Interviewer: How can a nanobody cover a stretch of beta strands where exposed hydrophobic side chains lie among acidic ones that are costly to bury? That is the problem on our target, a DUF2283 domain-containing protein.

The target sequence: MTKMRHLKGKGKYDYDYINDILFFKVKDREYVRSIEFSNMVFDIDLEDFIVGMQIFEASKFLHIPKMYLKDIPKWNCNFTIKNGIVEINLFFQVSMRNKIIEKNPIIQQPTELPNSQIFIAVPA

The starting nanobody: QVQLQESGGGLVQAGGSLRLSCTYSGQLFGSPLIGWFRQAPGKERETVATIRLLGSYTQYADAVKGRFTISRDNAKDTVYLEMNSLKPEDTAVYYCASARYDWGRLVVYNWGQGTQVTVSS

In silico complex, binder last:
């Protein structure tokens, strides 16, 4: 049985308001290549870990007005790669008109990346 | 590695229309966007429009909104820029390029060789 590879790290995000793109990454890792599907780009490091992600049309994808994506006080991403499938579990909270709204989209996609689990959070 | 070739440039009168084509080949590794850029003499190269090759994402510079339309035909590996209501200030060399947004900045990986567009009054 091959041991599951793990990466846990502090992340950061940025929201490009003009272009409506939400970025997530591990702070201390650099990507060397990317793969894409749907409205997303995944950044992959030298060890074949997912270390970052871009979400295009983020306000439309999340059903949240762009202004509320500028400040996301709590979020994490969990990428689980097992048996040729990546499962992406996003969790984040936004503050809309003094209310906390939680979003937890889950995405699955075939992949050739090796089995691994990557957890990225803010605040770490 | 991506190779990009522009075509369709030329001389056109103000108020006229022109369609540019960008045919690309090779790997678009890590570059989810194709963009049109332009450079007028003595000026810096500027972004005109970008399109994602997957999905429906497009963006335009303010100066061309409502006049230019970027589109794609993935069966032909081609991106188009339809330019309408052309103005003399649209005169420039137009470049096609592969790109991505990286933390609020558009980063270009590969440039085409460019095609001249001249708009006369």
């Amino acid at each position: 049985m091959t041991k599951m590879r793990h990466l846990k790290g502090k992340g950061k995000y940025d929201y490009d308001y003009i272009n409506d793109i939400l970025f997530f990454k591990v702070k201390d890792r650099e990507y060397v290549r990317s793969i894409e599907f749907s409205n997303m780009v995944f950044d992959i490091d030298l060890e074949d870990f997912i270390v970052g992600m871009q979400i295009f049309e983020a306000s439309k994808f999340l059903h949240i007005p762009k202004m509320y994506l500028k400040d996301i006080p709590k979020w994490n991403c969990n990428f689980t790669i097992k048996n040729g499938i990546v499962e992406i579990n996003l969790f984040f909270q936004v503050s809309m008109r003094n209310k906390i709204i939680e979003k937890n989209p889950i995405i699955q996609q075939p992949t050739e990346l090796p089995n691994s689990q990557i957890f990225i959070a803010v605040p770490a | 590695q991506v190779q990009l070739q522009e075509s369709g440039g030329g001389l056109v009168q103000a108020g006229g229309s022109l369609r540019l084509s960008c045919t690309y080949s090779g790997q678009l590794f890590g570059s989810p966007l194709i963009g049109w850029f332009r450079q007028a003499p003595g000026k810096e190269r500027e972004t005109v429009a970008t399109i994602r090759l997957l999905g429906s994402y497009t963006q335009y510079a303010d100066a061309v909104k409502g006049r230019f339309t970027i589109s794609r035909d993935n069966a032909k590996d081609t991106v188009y820029l339809e330019m309408n209501s052309l103005k003399p200030e649209d005169t420039a060399v137009y470049y096609c390029a592969s790109a991505r947004y990286d933390w609020g900045r558009l980063v270009v990986y590969n440039w085409g060789q460019g095609t001249q567009v001249t708009v006369s009054s």

Designer: Every structure and binding effect here is inferred by computation, not observed. Numbering runs sequentially along each chain, without an antibody scheme. Each mutant is compared with the parent sequence, the best design so far.

Interviewer: Take F29D with R100N. Phe29 in CDR1 grazes target Ser34, while Arg100 in CDR3 hydrogen-bonds to target Tyr31 and Ser34 and forms a salt bridge with Asp43.

Designer: This mutant is predicted to bind worse and has no reliable pose. Losing arginine's reach and charge may matter, but the swaps cannot be separated.

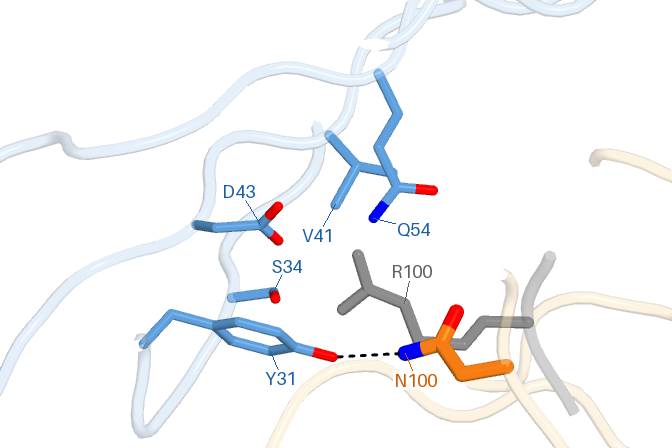
R100N near target Tyr31, Ser34 and Asp43, with the old side chain gray, the new one orange and target residues blue. Only one of the repeated predictions is pictured each time, with dashes for its possible hydrogen bonds; the text counts only contacts that most of the models share.

Interviewer: What about L33R with S56Y? Leu33 in CDR1 rests against target Phe56, and Ser56 in CDR2 brushes target Glu57.

Designer: It is predicted to bind worse, with no dependable placement. A charge may suit that hydrophobic contact poorly, or the tyrosine may be too bulky.

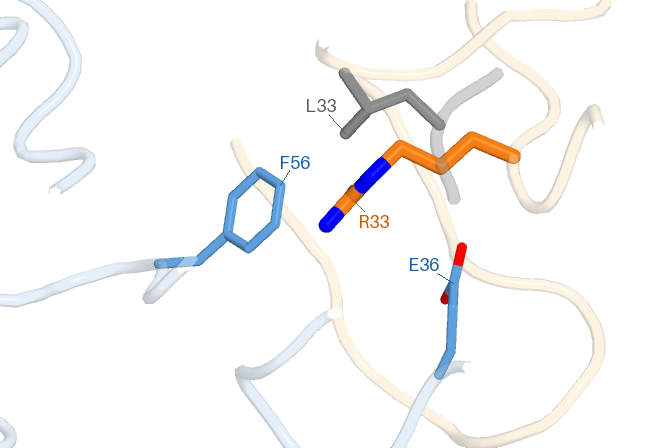
L33R beside target Glu36 and Phe56.

Interviewer: And R52N with S56N, both in CDR2? Ser56 makes little contact, but Arg52 pairs with target Glu36, bonds to the Ser38 and Met40 backbones, and lies against Asn39 and Phe56.

Designer: Predicted binding is worse and the pose uncertain, so the starting design remains the parent sequence. Perhaps asparagine is too short and polar to replace arginine's packing, though either swap could be responsible.

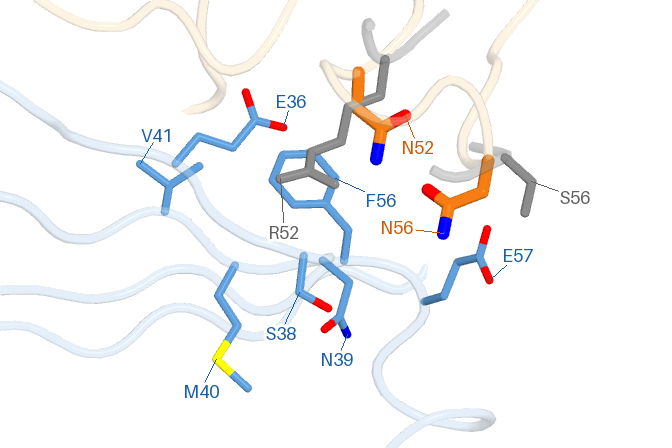
R52N and S56N near target Glu36, Asn39, Phe56 and Glu57.

Interviewer: G104R adds a side chain in CDR3, where glycine only skims target Asp14, Asp16 and Phe23. What happens?

Designer: The mutant is predicted to bind better and becomes the parent sequence. Arg104 contacts all three and forms a salt bridge with Asp14, probably filling unused space. The gain comes even though binder Arg100 loses its hydrogen bonds and salt bridge.

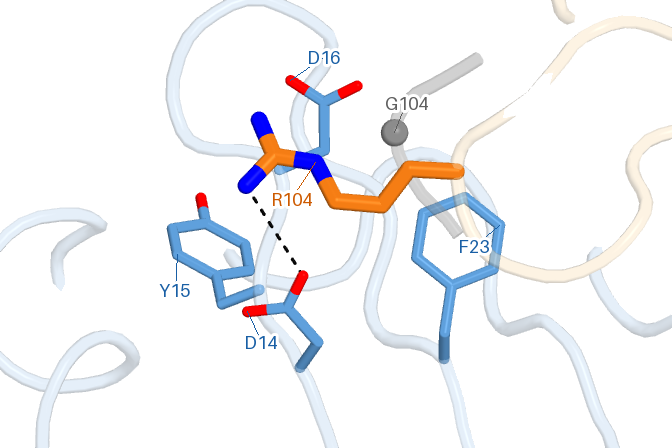
G104R with target Asp14, Asp16 and Phe23.

Interviewer: L54G removes a CDR2 side chain that leans on target Glu36 and Phe37. How does it fare?

Designer: Predicted binding is about the same, and leucine stays. The glycine backbone hydrogen-bonds to Glu36, possibly offsetting the lost packing.

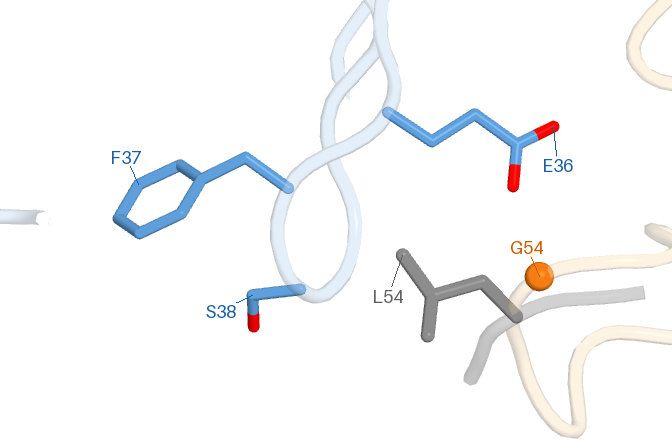
L54G beside target Glu36, Phe37 and Ser38.

Interviewer: What of W103Q? This CDR3 tryptophan spreads over target Lys12, Tyr13, Asp14, Phe23, Phe24 and Lys25.

Designer: It is predicted to bind better, and the swap is carried forward. Gln103 touches only the two lysines, while binder Arg104 gains a hydrogen bond to the target's Tyr15 backbone. A smaller polar residue may suit this charged patch and let the loop settle.

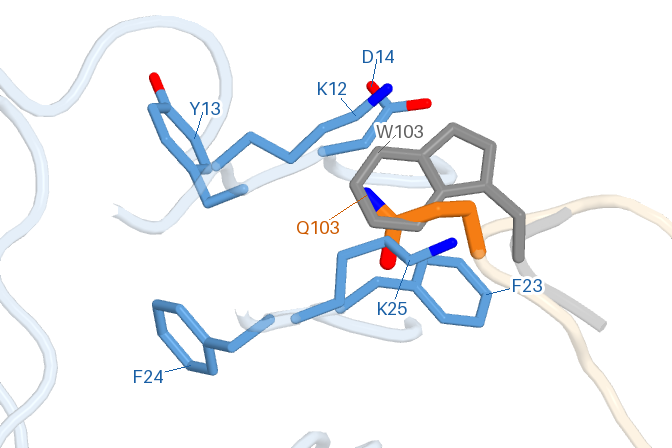
W103Q among target Lys12, Asp14, Phe23 and Lys25.

Interviewer: Suppose L54G goes into this parent sequence, where Leu54 rests on target Glu36.

Designer: Here it is predicted to bind worse and is dropped. The backbone bond to Glu36 forms again, but binder Pro32 loses contact with target Ser34 and Glu36, and binder Tyr109 with target Tyr31. Glycine's cost seems to depend on how the other loops sit.

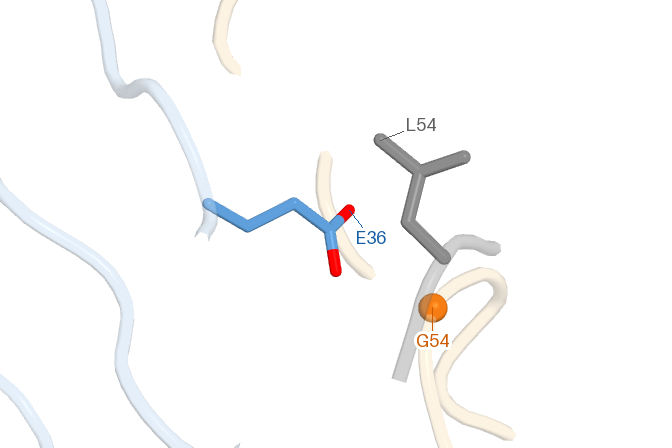
L54G next to target Glu36.

Interviewer: How about R100I with Y109V? Both original CDR3 residues lie against target Tyr31.

Designer: That mutant is predicted to bind far worse, with no trustworthy pose. The shorter, branched side chains may fail to reach Tyr31, though neither can be blamed alone.

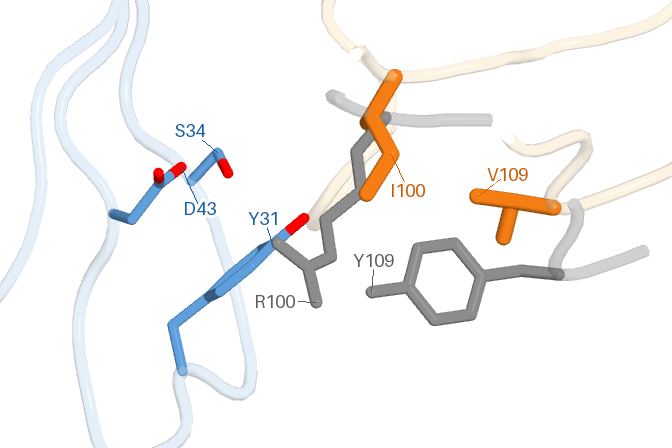
R100I and Y109V near target Tyr31, Ser34 and Asp43.

Interviewer: And P32E, replacing the CDR1 proline that sits against target Ser34, Glu36 and Val41?

Designer: Far worse binding is predicted, and no clear pose emerges. Glutamate probably brings negative charge too near target Glu36 and Asp43, while giving up proline's rigidity and compact fit.

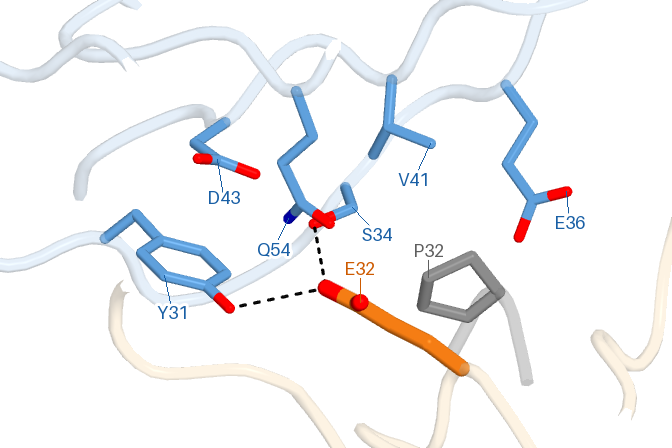
P32E among target Ser34, Glu36, Val41 and Asp43.

Interviewer: P32N replaces the same proline, together with G55Y in CDR2, where glycine hardly meets target Glu36 and Ser38. What then?

Designer: This too is predicted to bind far worse. Tyr55 contacts target Ser38 and Asn39 and hydrogen-bonds to Glu57, but Asn32 keeps only the Glu36 contact. That fits a need for proline, although the tyrosine may share the blame.

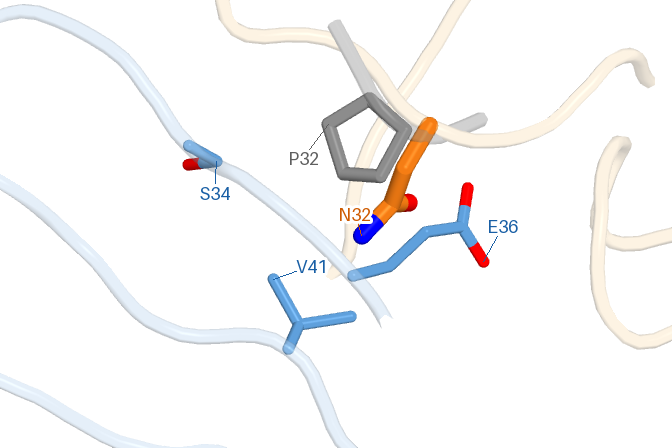
P32N beside target Ser34, Glu36 and Val41.

Interviewer: Consider F29S with R52L. Phe29 now grazes target Arg33. Arg52 pairs with target Glu36, bonds to the Ser38 backbone and touches Asn39 and Phe56.

Designer: The pair is predicted to bind better, and both swaps join the parent sequence. Leu52 keeps the Asn39 and Phe56 contacts, while Ser29 scarcely reaches the target. The backbones of binder Gly30 and Gly55 now bond to Glu36 and Ser38 respectively, and binder Leu33 regains Phe56. Leucine may supply the packing while backbone groups take over arginine's polar role, but neither swap is isolated.

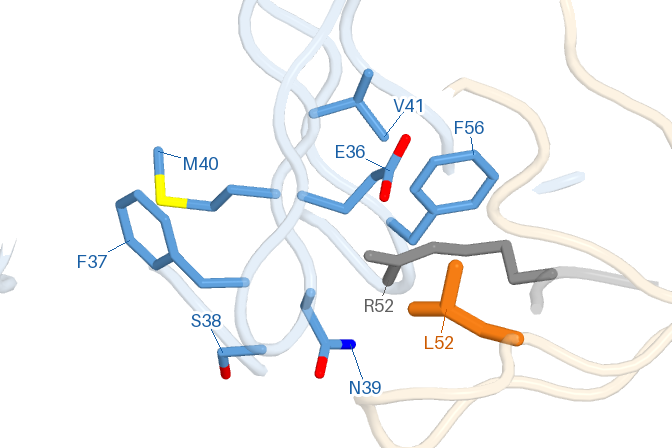
R52L with target Glu36, Ser38, Asn39 and Phe56.

Interviewer: What does R104L do? Arg104 has its salt bridge to target Asp14 and its bond to the Tyr15 backbone.

Designer: Predicted binding hardly changes, so arginine stays. Leucine lies against target Asp14, Asp16 and Phe23, and binder Gln103 picks up a hydrogen bond to Asp14. Filling this space may matter more than charge.

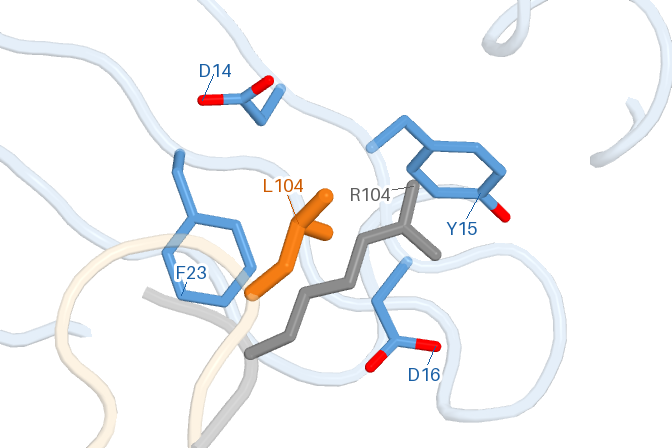
R104L near target Asp14, Tyr15, Asp16 and Phe23.

Interviewer: And S31V with Q59L? Ser31 in CDR1 brushes target Glu36, and Gln59 in CDR2 touches and hydrogen-bonds to target Asn19.

Designer: The mutant is predicted to bind about as well, and is not kept. Val31 finds no lasting contact, while Leu59 meets target Asn19 and Ile21. The pose shifts, moving binder Gly30's bond from target Glu36 to Ser34, so gains may balance losses.

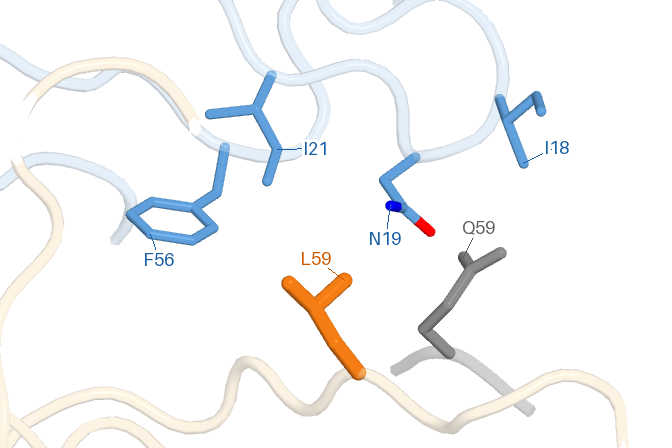
Q59L beside target Asn19 and Ile21.

Interviewer: What if S31V comes with L54G? Ser31 skims target Glu36, and Leu54 rests on it.

Designer: Predicted binding is again similar, leaving the parent sequence in place. In a shifted pose, Val31 grazes target Tyr31 and the Gly54 backbone bonds to Glu36. Binder Leu52 trades target Asn39 for Val41, apparently part of an even exchange.

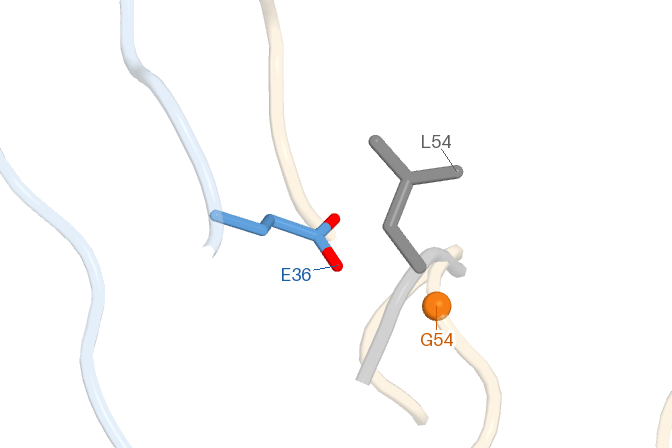
L54G near target Glu36, with the old binder laid onto the new pose.

Interviewer: And L54G with Q59L, changing the side chains that contact target Glu36 and Asn19?

Designer: No real change in binding is predicted, and neither swap is kept. Gly54 bonds to Glu36 through its backbone, and Leu59 touches Asn19 without a hydrogen bond. The pose shifts here too, and the contacts do not reveal which swap moves it.

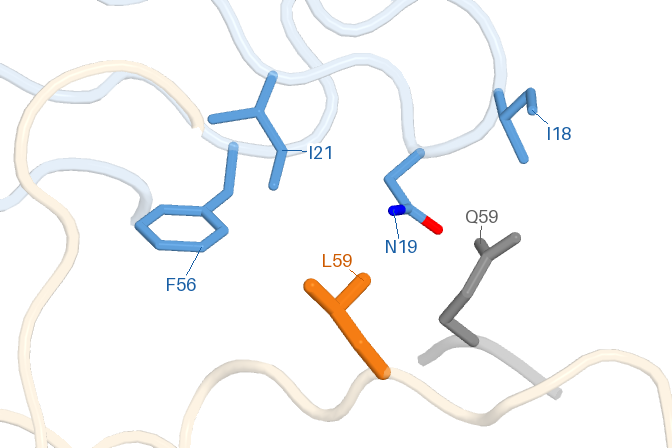
Q59L among target Ile18, Asn19, Ile21 and Phe56.

Interviewer: Which design comes out best overall?

Designer: The one carrying F29S, R52L, W103Q and G104R. It is predicted to bind far better than the start, with moderate confidence in the modelled interface.

Its sequence: QVQLQESGGGLVQAGGSLRLSCTYSGQLSGSPLIGWFRQAPGKERETVATILLLGSYTQYADAVKGRFTISRDNAKDTVYLEMNSLKPEDTAVYYCASARYDQRRLVVYNWGQGTQVTVSS

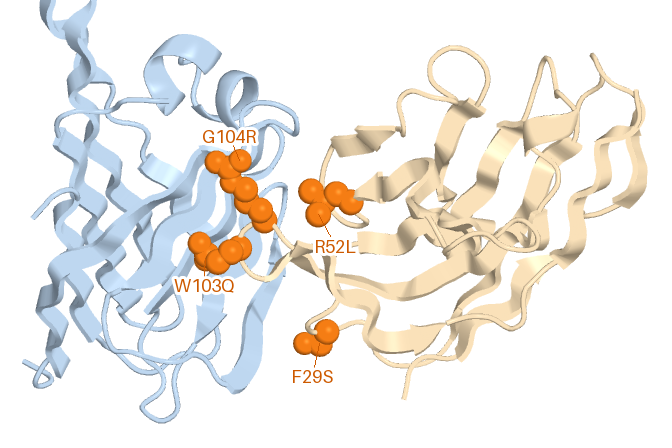
The final complex, with the target pale blue, the binder pale orange and side chains that differ from the start as orange spheres.

Interviewer: So what does this target want from a binder?

Designer: The predictions favor hydrophobic cover for its nonpolar residues: binder Pro32 on target Val41, and binder Leu33 and Leu52 on target Phe56. Binder Tyr57 and Tyr101 also cover target Ile21 and Phe56, though neither is varied. Backbone groups can satisfy target Glu36 and Ser38.

In CDR3, they favor Arg100 reaching target Tyr31 and Asp43, glutamine over tryptophan at 103, and arginine or leucine filling the space at 104. Binder positions 31 and 59 appear tolerant, while glycine at 54 offers no gain. They argue against replacing Pro32, and, less certainly because those swaps come in pairs, against a charge at 33, a short polar residue at 52, or a shorter side chain at 100.